The target was an ACB domain-containing protein from Bangiophyceae.

Target sequence: MSLEQTFNKAAEEVKKLSSASNEDKLELYGYFKQAKEGDCSTQKPGGLFNQKEKAKWNAWNSKKGTSKEDAQRKYIEKVDQLCGTQFLQNVS

Starting antibody Fv, with its heavy chain (HC) and light chain (LC) each numbered sequentially: VH: DVQLQESGPSLVKPSQTLSLTCSVTGDLIRDNFWSWIRKFPGNRLEYMGYVYSRNLKDYNPSLKSRISITRDTSKNQYYLDLNSVTTEDTATYYCANLPRAYWGQGTLVTVSA VL: DIVLTQSPATLSVTPGNSVSLSCRASQSVGRQLHWYQQKSHESPRLLIKYASTRHSGIPSRFRGRGRGTRFRLSINSVETEDFGMYFCQQVGKDPATFGGGTKLEIK

Predicted complex (target, then binder):
């Protein structure tokens, strides 16, 4: 399968995961956004207690400089780690 | 139980840098927002800023370029550096995670010649 | 910066009576306002978050209300352990700011 096809399958599989830590959810979110949209283009969210949105922004922004292809690979790798799958090895 | 403890000098001379450490036990500082707040004589509280990561921190504009808040995840500590202090910086300094309502006991720092 | 004006500056009360503390914001902060208690030689204690939600472990005699620019903290049947400073804090607009405080003291 292509990298993009595998990425899409991994994204569907991770939706079945019944639990994940907030740290793992943020890592997945960051690589997903980097893979889909490239480098973070938004400004840091305001509001001191708006910590969920700030953490999500940071998870994406911290991936600046990662190519969309590498972000897809990192996303797939994280899904494999969390779900016990082997999607990454199926990429040709 | 999460505990925060401030440490550092209790006396700093004018023009020097005030440096404080917050030691956190019972939780990891990674992936959390860590703030400094100070209380002046006369009971006025001032929010100073926070750190979450190298790329996600923010400071009260009133402190401008004098303030730096940093962290060391390997030591589970975060830090306050306040440059070019004057007697007006005399206050009790608190480290805190505000949304989770964790506060240190506070440390009085006096700026005096 | 958003200025929070607390009134009265000092409030004297006999234990068992009820009180109401005021916090007024210079601009709307929606419901992004929190209340803290600080007793002598202690760190601030979060009482009420988002104008009206009690923090875990806070007695029901503490109640918050308000939205926009006008907020109140009520304490029904004040107990001797309630004396101290009370601060409001807005977190809706950066930088976060505190009010000047109300001292609650025994009459």
């Amino acid at each position: 399968m292509s990298l993009e096809q595998t990425f899409n399958k991994a994204a569907e599989e991770v939706k079945k995961l019944s639990s994940a830590s907030n740290e793992d959810k943020l890592e997945l979110y960051g690589y997903f956004k980097q893979a889909k949209e490239g480098d973070c283009s938004t400004q840091k969210p305001g509001g001191l207690f708006n910590q969920k949105e700030k953490a999500k922004w940071n998870a994406w922004n911290s991936k600046k400089g990662t190519s969309k292809e590498d972000a897809q690979r990192k996303y797939i790798e994280k899904v494999d780690q969390l779900c016990g799958t082997q999607f990454l090895q199926n990429v040709s | 139980d999460v505990q925060l403890q401030e440490s550092g000098p209790s006396l700093v001379k004018p023009s020097q840098t005030l440096s404080l450490t917050c030691s956190v036990t019972g939780d990891l500082i990674r992936d959390n927002f860590w703030s400094w707040i100070r209380k002046f004589p006369g009971n006025r509280l001032e929010y100073m800023g926070y750190v979450y990561s190298r790329n996600l921190k923010d400071y009260n504009p009133s402190l401008k370029s004098r303030i730096s808040i940093t962290r060391d995840t390997s030591k589970n500590q975060y830090y306050l550096d306040l440059n070019s202090v004057t007697t007006e910086d005399t206050a009790t300094y608190y480290c805190a995670n505000l949304p989770r309502a964790y506060w240190g006991q506070g440390t009085l720092v006096t700026v005096s010649a | 910066d958003i200025v929070l004006t607390q009134s009265p500056a000092t409030l004297s009360v006999t234990p068992g009576n009820s009180v109401s503390l005021s916090c007024r914001a210079s601009q709307s902060v929606g419901r992004q306002l929190h209340w803290y208690q600080q007793k002598s030689h202690e760190s601030p204690r979060l009482l009420i978050k988002y104008a009206s939600t009690r923090h875990s472990g806070i007695p029901s005699r503490f109640r918050g209300r308000g939205r926009g620019t006008r907020f109140r903290l009520s304490i029904n049947s004040v107990e001797t352990e309630d004396f101290g400073m009370y601060f409001c804090q807005q977190v809706g607009k950066d930088p976060a700011t505190f009010g000047g405080g109300t001292k609650l003291e025994i009459k």

All structures and effects described here were predicted computationally, and none was tested by experiment.

The first mutant changed HC R to I at position 30, Y to L at position 52 and L to F at position 98. It was disfavored by the calculation, so the starting design remained the parent sequence. HC R30 had formed a salt bridge with target E23, which isoleucine cannot make, while HC Y52 had rested on target A55 and HC L98 on target L48 and F49. The mutant could not be placed reliably on the target, and no single change could be blamed.

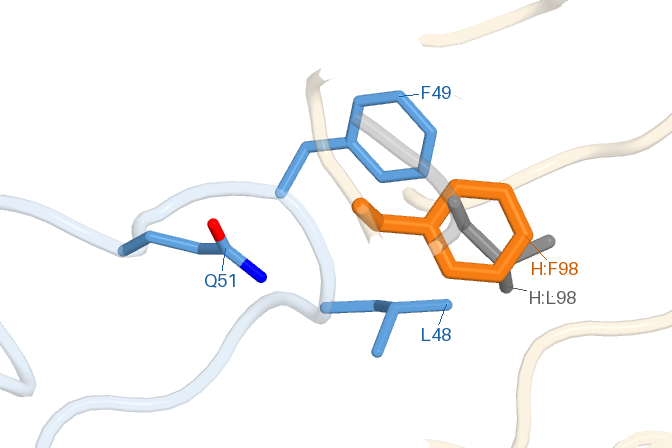
HC L to F at position 98, overlaid on the parent pose near target L48, F49 and Q51, with the old side chain gray, the new one orange and target residues blue. Dashes in these pictures mark polar contacts in a single prediction; some don't hold up in repeat predictions, and the text doesn't count them.

Changing only HC L to Y at position 56, in CDR-H2, was predicted to destabilize the complex. The leucine had nestled against target K44, K54, W57 and N58. No dependable binding mode emerged for tyrosine, whose larger ring may not have fitted there in this pose.

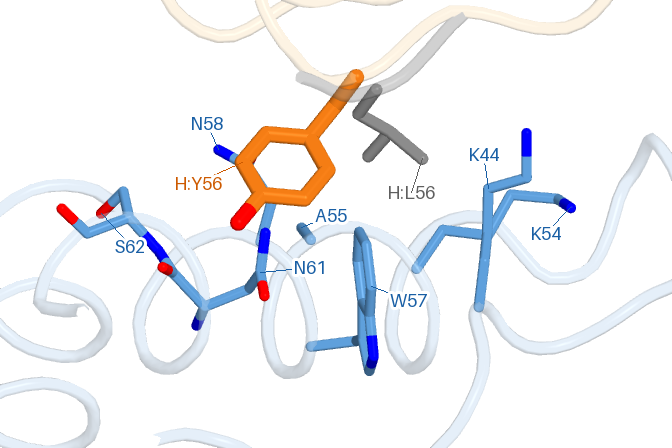
HC L to Y at position 56, overlaid on the parent pose near target K44, K54, W57 and N58.

With LC D to Y at position 94, in CDR-L3, predicted affinity decreased. The aspartate had only grazed the target loop at G46, G47 and L48, and the mutant's placement was uncertain. So light a contact did not explain the loss, although a bulky ring could have crowded the loop.

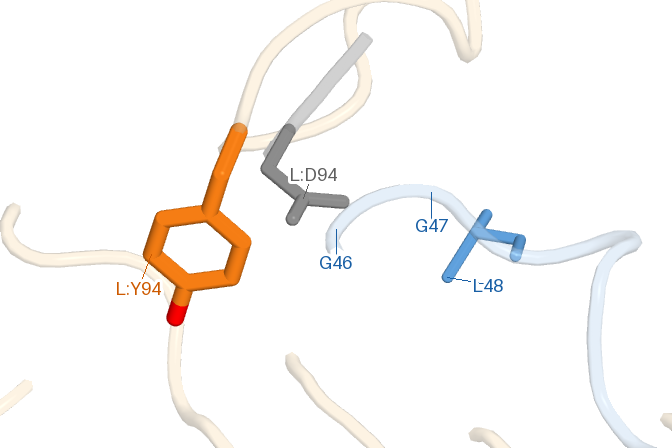
LC D to Y at position 94, beside target G46, G47 and L48.

A mutant combining HC F to E at position 33, LC Y to L at position 50 and LC D to E at position 94 was expected to be a weaker binder. HC F33 had lain against target Q51 and K54, and LC Y50 against target F49. Losing these rings and bringing a charge into a packed site may have been costly, but the model gave no trustworthy geometry to check.

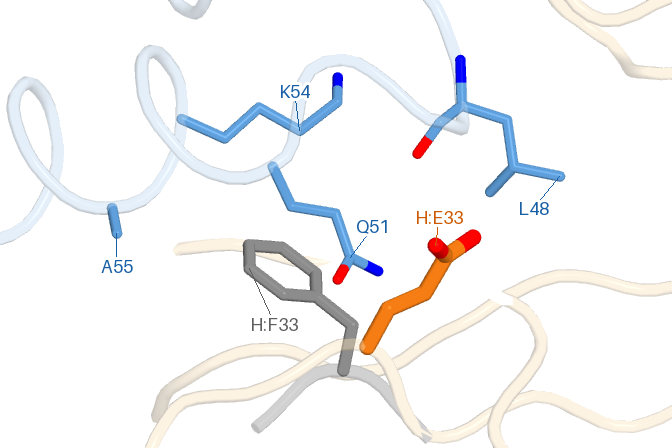
HC F to E at position 33, overlaid on the parent pose near target L48, Q51 and K54.

The combination of HC F to S at position 33, HC L to I at position 56 and LC D to Y at position 94 was predicted to be deleterious, again with no well-defined pose. Serine offered little to replace the ring against target Q51 and K54, and isoleucine altered the shape facing target W57. However, the LC change had already been disfavored alone and might have been sufficient.

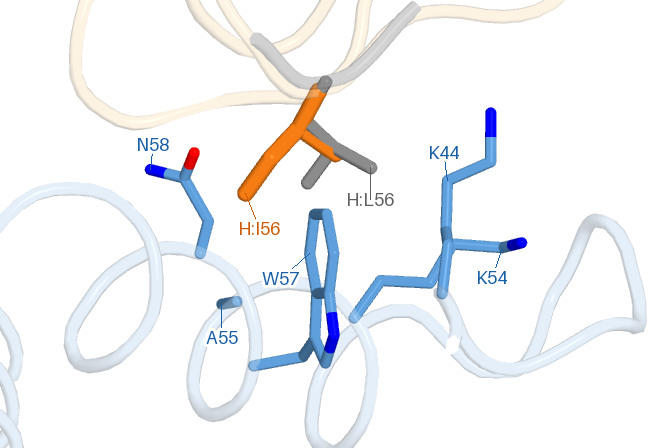
HC L to I at position 56, overlaid on the parent pose near target K44, K54, W57 and N58.

Predicted affinity decreased for the mutant with HC Y to R at position 50, LC V to I at position 91 and LC D to E at position 94. HC Y50 had contacted target K54, so arginine may have brought like charges together. LC V91 had packed against target L48 and F49 while sharing a backbone hydrogen bond with L48, perhaps leaving little room for a larger residue. The mutant's orientation was unresolved.

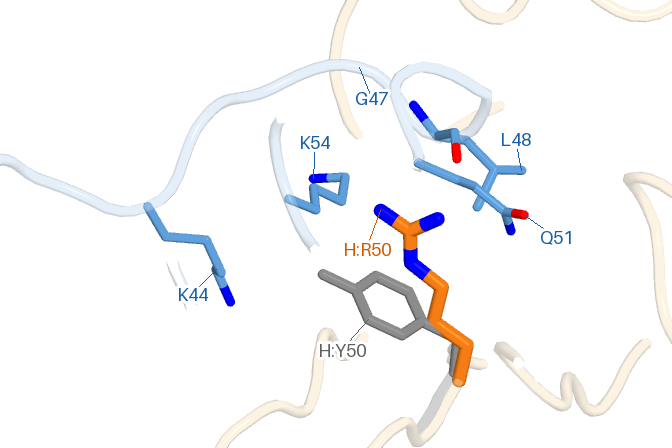
HC Y to R at position 50, overlaid on the parent pose near target K44, L48 and K54.

The next mutant changed HC S to L at position 53, R to L at position 54 and N to S at position 55, all in CDR-H2. It was favored by the calculation and became the parent sequence. HC S53 had hydrogen-bonded to target N58, whereas HC R54 and N55 had made little or no contact. The antibody now shifted, setting HC L53 against target N22, E23 and L26 and HC L54 against target E23, L26 and E27, with HC S55 free.

HC F33 moved from target K54 to F49, HC Y50 reached target L48 and HC Y52 reached target Q51. HC R30 lost its salt bridge, and HC L98 left target L48. Covering the nonpolar target L26 and the carbon portions of its neighbors plausibly outweighed these losses.

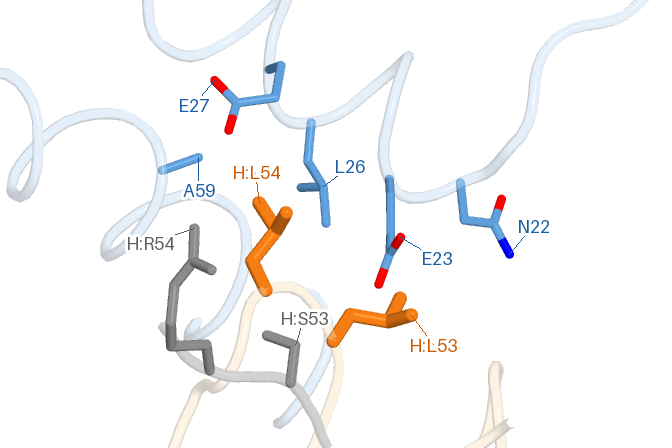
HC S to L at position 53 and R to L at position 54, with the old binder overlaid on the new pose near target N22, E23, L26 and E27.

A mutant with HC Y to F at position 52, LC H to T at position 34 and LC D to N at position 94 was strongly disfavored by the calculation. In the shifted parent, LC D94 lay along target G46 and G47, hydrogen-bonded to the G47 backbone and formed a salt bridge with target K54, which neutral asparagine could not retain. HC Y52 had contacted target Q51 and A55, and LC H34 target F49. With no reliable model of the mutant, the lost charge was only one possible cause.

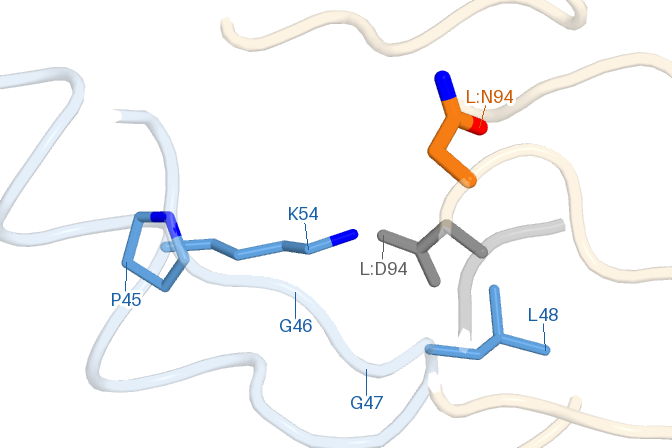
LC D to N at position 94, near target G46, G47 and K54.

Changing HC L to H at position 54, HC L to M at position 98 and LC D to T at position 94 was predicted to destabilize the complex severely. Threonine could not pair with the charge of target K54, histidine put a more polar group where leucine had covered target L26, and methionine replaced a leucine lying against target F49. Any of these could have contributed, and no clear pose was obtained.

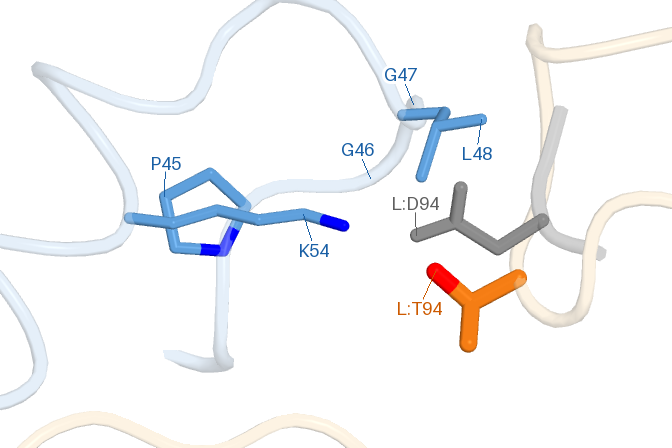
LC D to T at position 94, near target G46, G47 and K54.

The single change of LC A to S at position 96 was predicted to be neutral and was not carried forward. Serine contacted target L48 as alanine had, although HC Y50 lost touch with that residue. The site appeared to accept either small side chain, with no evident gain from a hydroxyl.

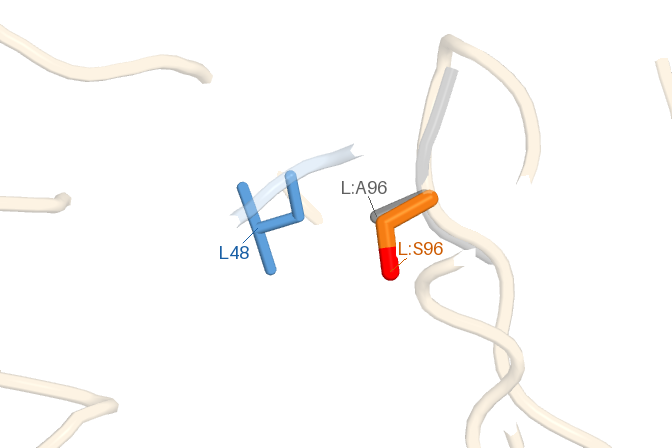
LC A to S at position 96, beside target L48.

A mutant changing HC F to L at position 33, Y to F at position 50 and L to F at position 53 was expected to be a weaker binder. HC F50 preserved the contact with target L48. HC L33 kept target Q51 but lost F49, and HC F53 kept target N22 and L26 but lost E23. Reduced packing thus offered a likely explanation, even though all the new residues were hydrophobic.

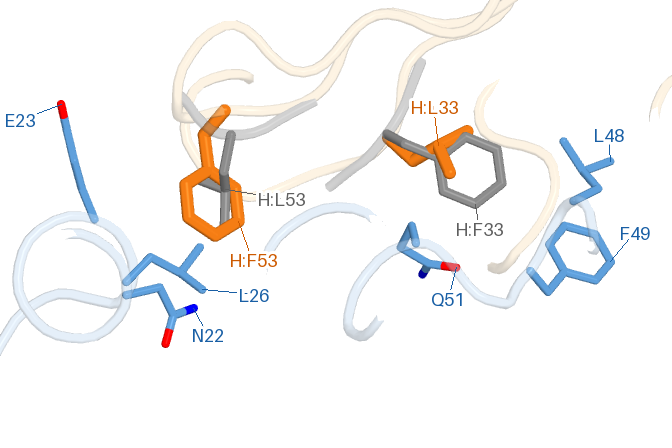
HC L to F at position 53 and F to L at position 33, near target N22, E23, L26, F49 and Q51.

Predicted affinity was essentially unchanged by HC L to S at position 53, D to E at position 58 and R to K at position 100, and the parent sequence was retained. HC S53 gave up the packing around target L26, merely brushing target N58. HC E58 kept the aspartate's salt bridges with target K44 and K54 and also packed against K44, while HC position 100 stayed out of contact.

HC R30 regained target E23, HC S55 hydrogen-bonded to target N58, and HC F33 returned from target F49 to K54. HC Y52 lost target Q51, and HC L54 lost target E23. Polar gains may have offset lost packing, suggesting that leucine at HC position 53 was not indispensable.

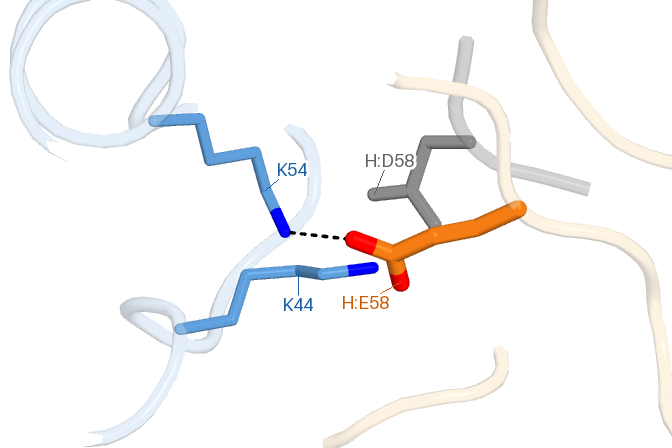
HC D to E at position 58, near target K44 and K54.

HC L to Y at position 56 was then tested on the current parent sequence. This time it was predicted to stabilize the complex, and it was carried forward. Tyrosine contacted target K54, A55 and N58, just as leucine had, while HC Y52 gained target K52 and HC L54 lost target L26. These contacts alone did not explain the gain. Since the earlier shift, however, HC position 56 no longer packed against target K44 and W57, which may have made room for the ring.

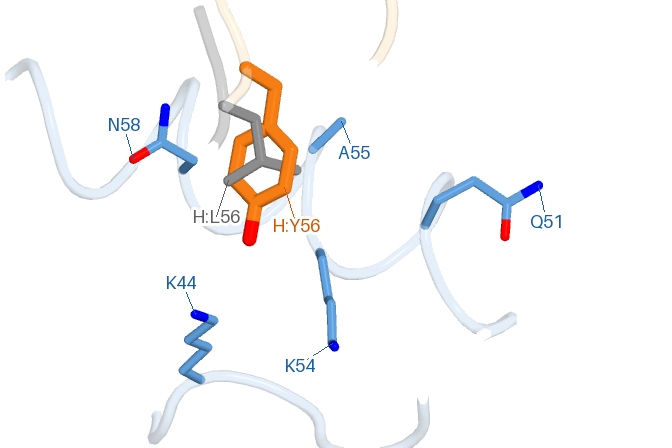
HC L to Y at position 56, near target K54, A55 and N58.

The mutant with HC Y to L at position 50, K to T at position 57 and P to R at position 99 was predicted to be beneficial and became the parent sequence. In CDR-H3, HC R99 kept proline's packing against target F49 and added a hydrogen bond to its backbone. HC L50 retained target Q51 but released L48, and neither residue at HC position 57 made a lasting contact.

Elsewhere, HC D58 gained a hydrogen bond to target Q51, HC D31 reached target N22 and HC L54 recovered target L26. HC F33 lost packing with target L48, as did LC D94 with target G47. The new hydrogen bonds may have helped, but no change was tested alone.

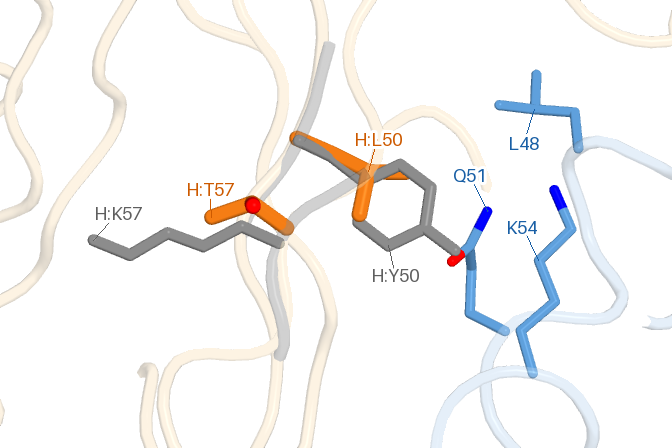
HC Y to L at position 50 and K to T at position 57, near target L48, Q51 and K54.

With HC L to G at position 53, LC G to P at position 92 and LC D to A at position 94, predicted affinity decreased sharply and no credible pose remained. Glycine removed the side chain covering target N22, E23 and L26, and alanine could not form the salt bridge with target K54. LC G92 had only skimmed target G47, but proline might have distorted CDR-L3 beside its backbone hydrogen bond to target L48.

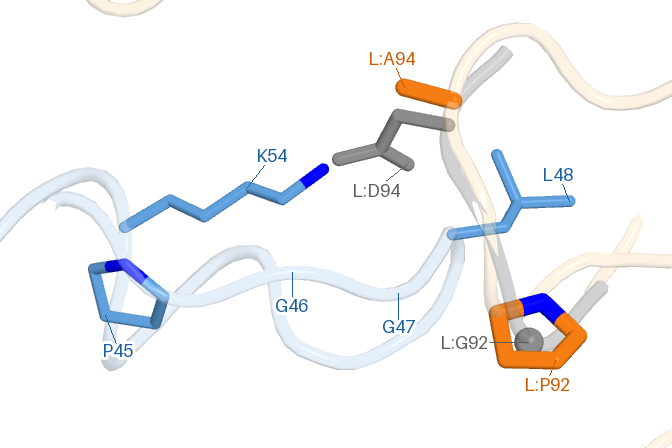
LC D to A at position 94 and G to P at position 92, overlaid on the parent pose near target G46, G47, L48 and K54.

The best design overall carried HC L50, L53, L54, S55, Y56, T57 and R99 with an unchanged LC. It was expected to be a much stronger binder than the starting design, although its interface was modelled with only moderate confidence.

Final sequence: VH: DVQLQESGPSLVKPSQTLSLTCSVTGDLIRDNFWSWIRKFPGNRLEYMGLVYLLSYTDYNPSLKSRISITRDTSKNQYYLDLNSVTTEDTATYYCANLRRAYWGQGTLVTVSA VL: DIVLTQSPATLSVTPGNSVSLSCRASQSVGRQLHWYQQKSHESPRLLIKYASTRHSGIPSRFRGRGRGTRFRLSINSVETEDFGMYFCQQVGKDPATFGGGTKLEIK

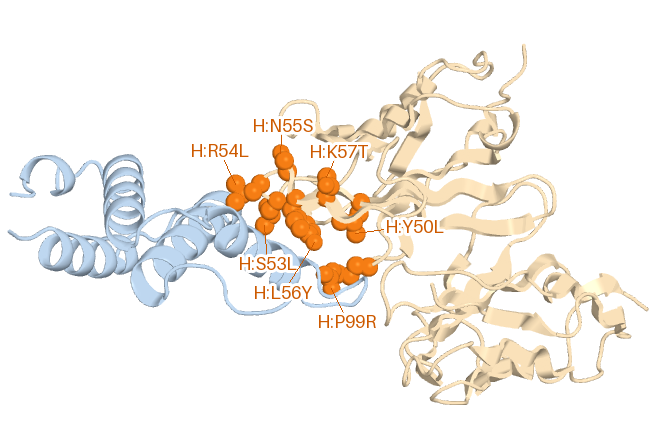
The final complex, with the target pale blue, the binder pale orange and side chains differing from the start as orange spheres.

The predictions favored enclosing the target's L48 and F49 with nonpolar and aromatic side chains, supplied by HC F33, Y47 and L98 and LC H34, V91 and A96. This loop's backbone also took hydrogen bonds from LC V91, LC D94 and HC R99. On the helices, the calculation favored leucines at HC positions 53 and 54 near target L26, and tyrosines at HC positions 52 and 56 around target A55, the latter only after the pose had shifted. Charges were complementary in the final model, with HC D58 and LC D94 paired to target K54 and framework HC R71 to target E23.

The predictions argued against replacing LC D94, even with glutamate, or losing the ring of HC F33, since every such mutant was disfavored. Most of those carried several changes, so these cautions applied more firmly to the combinations than to any one residue.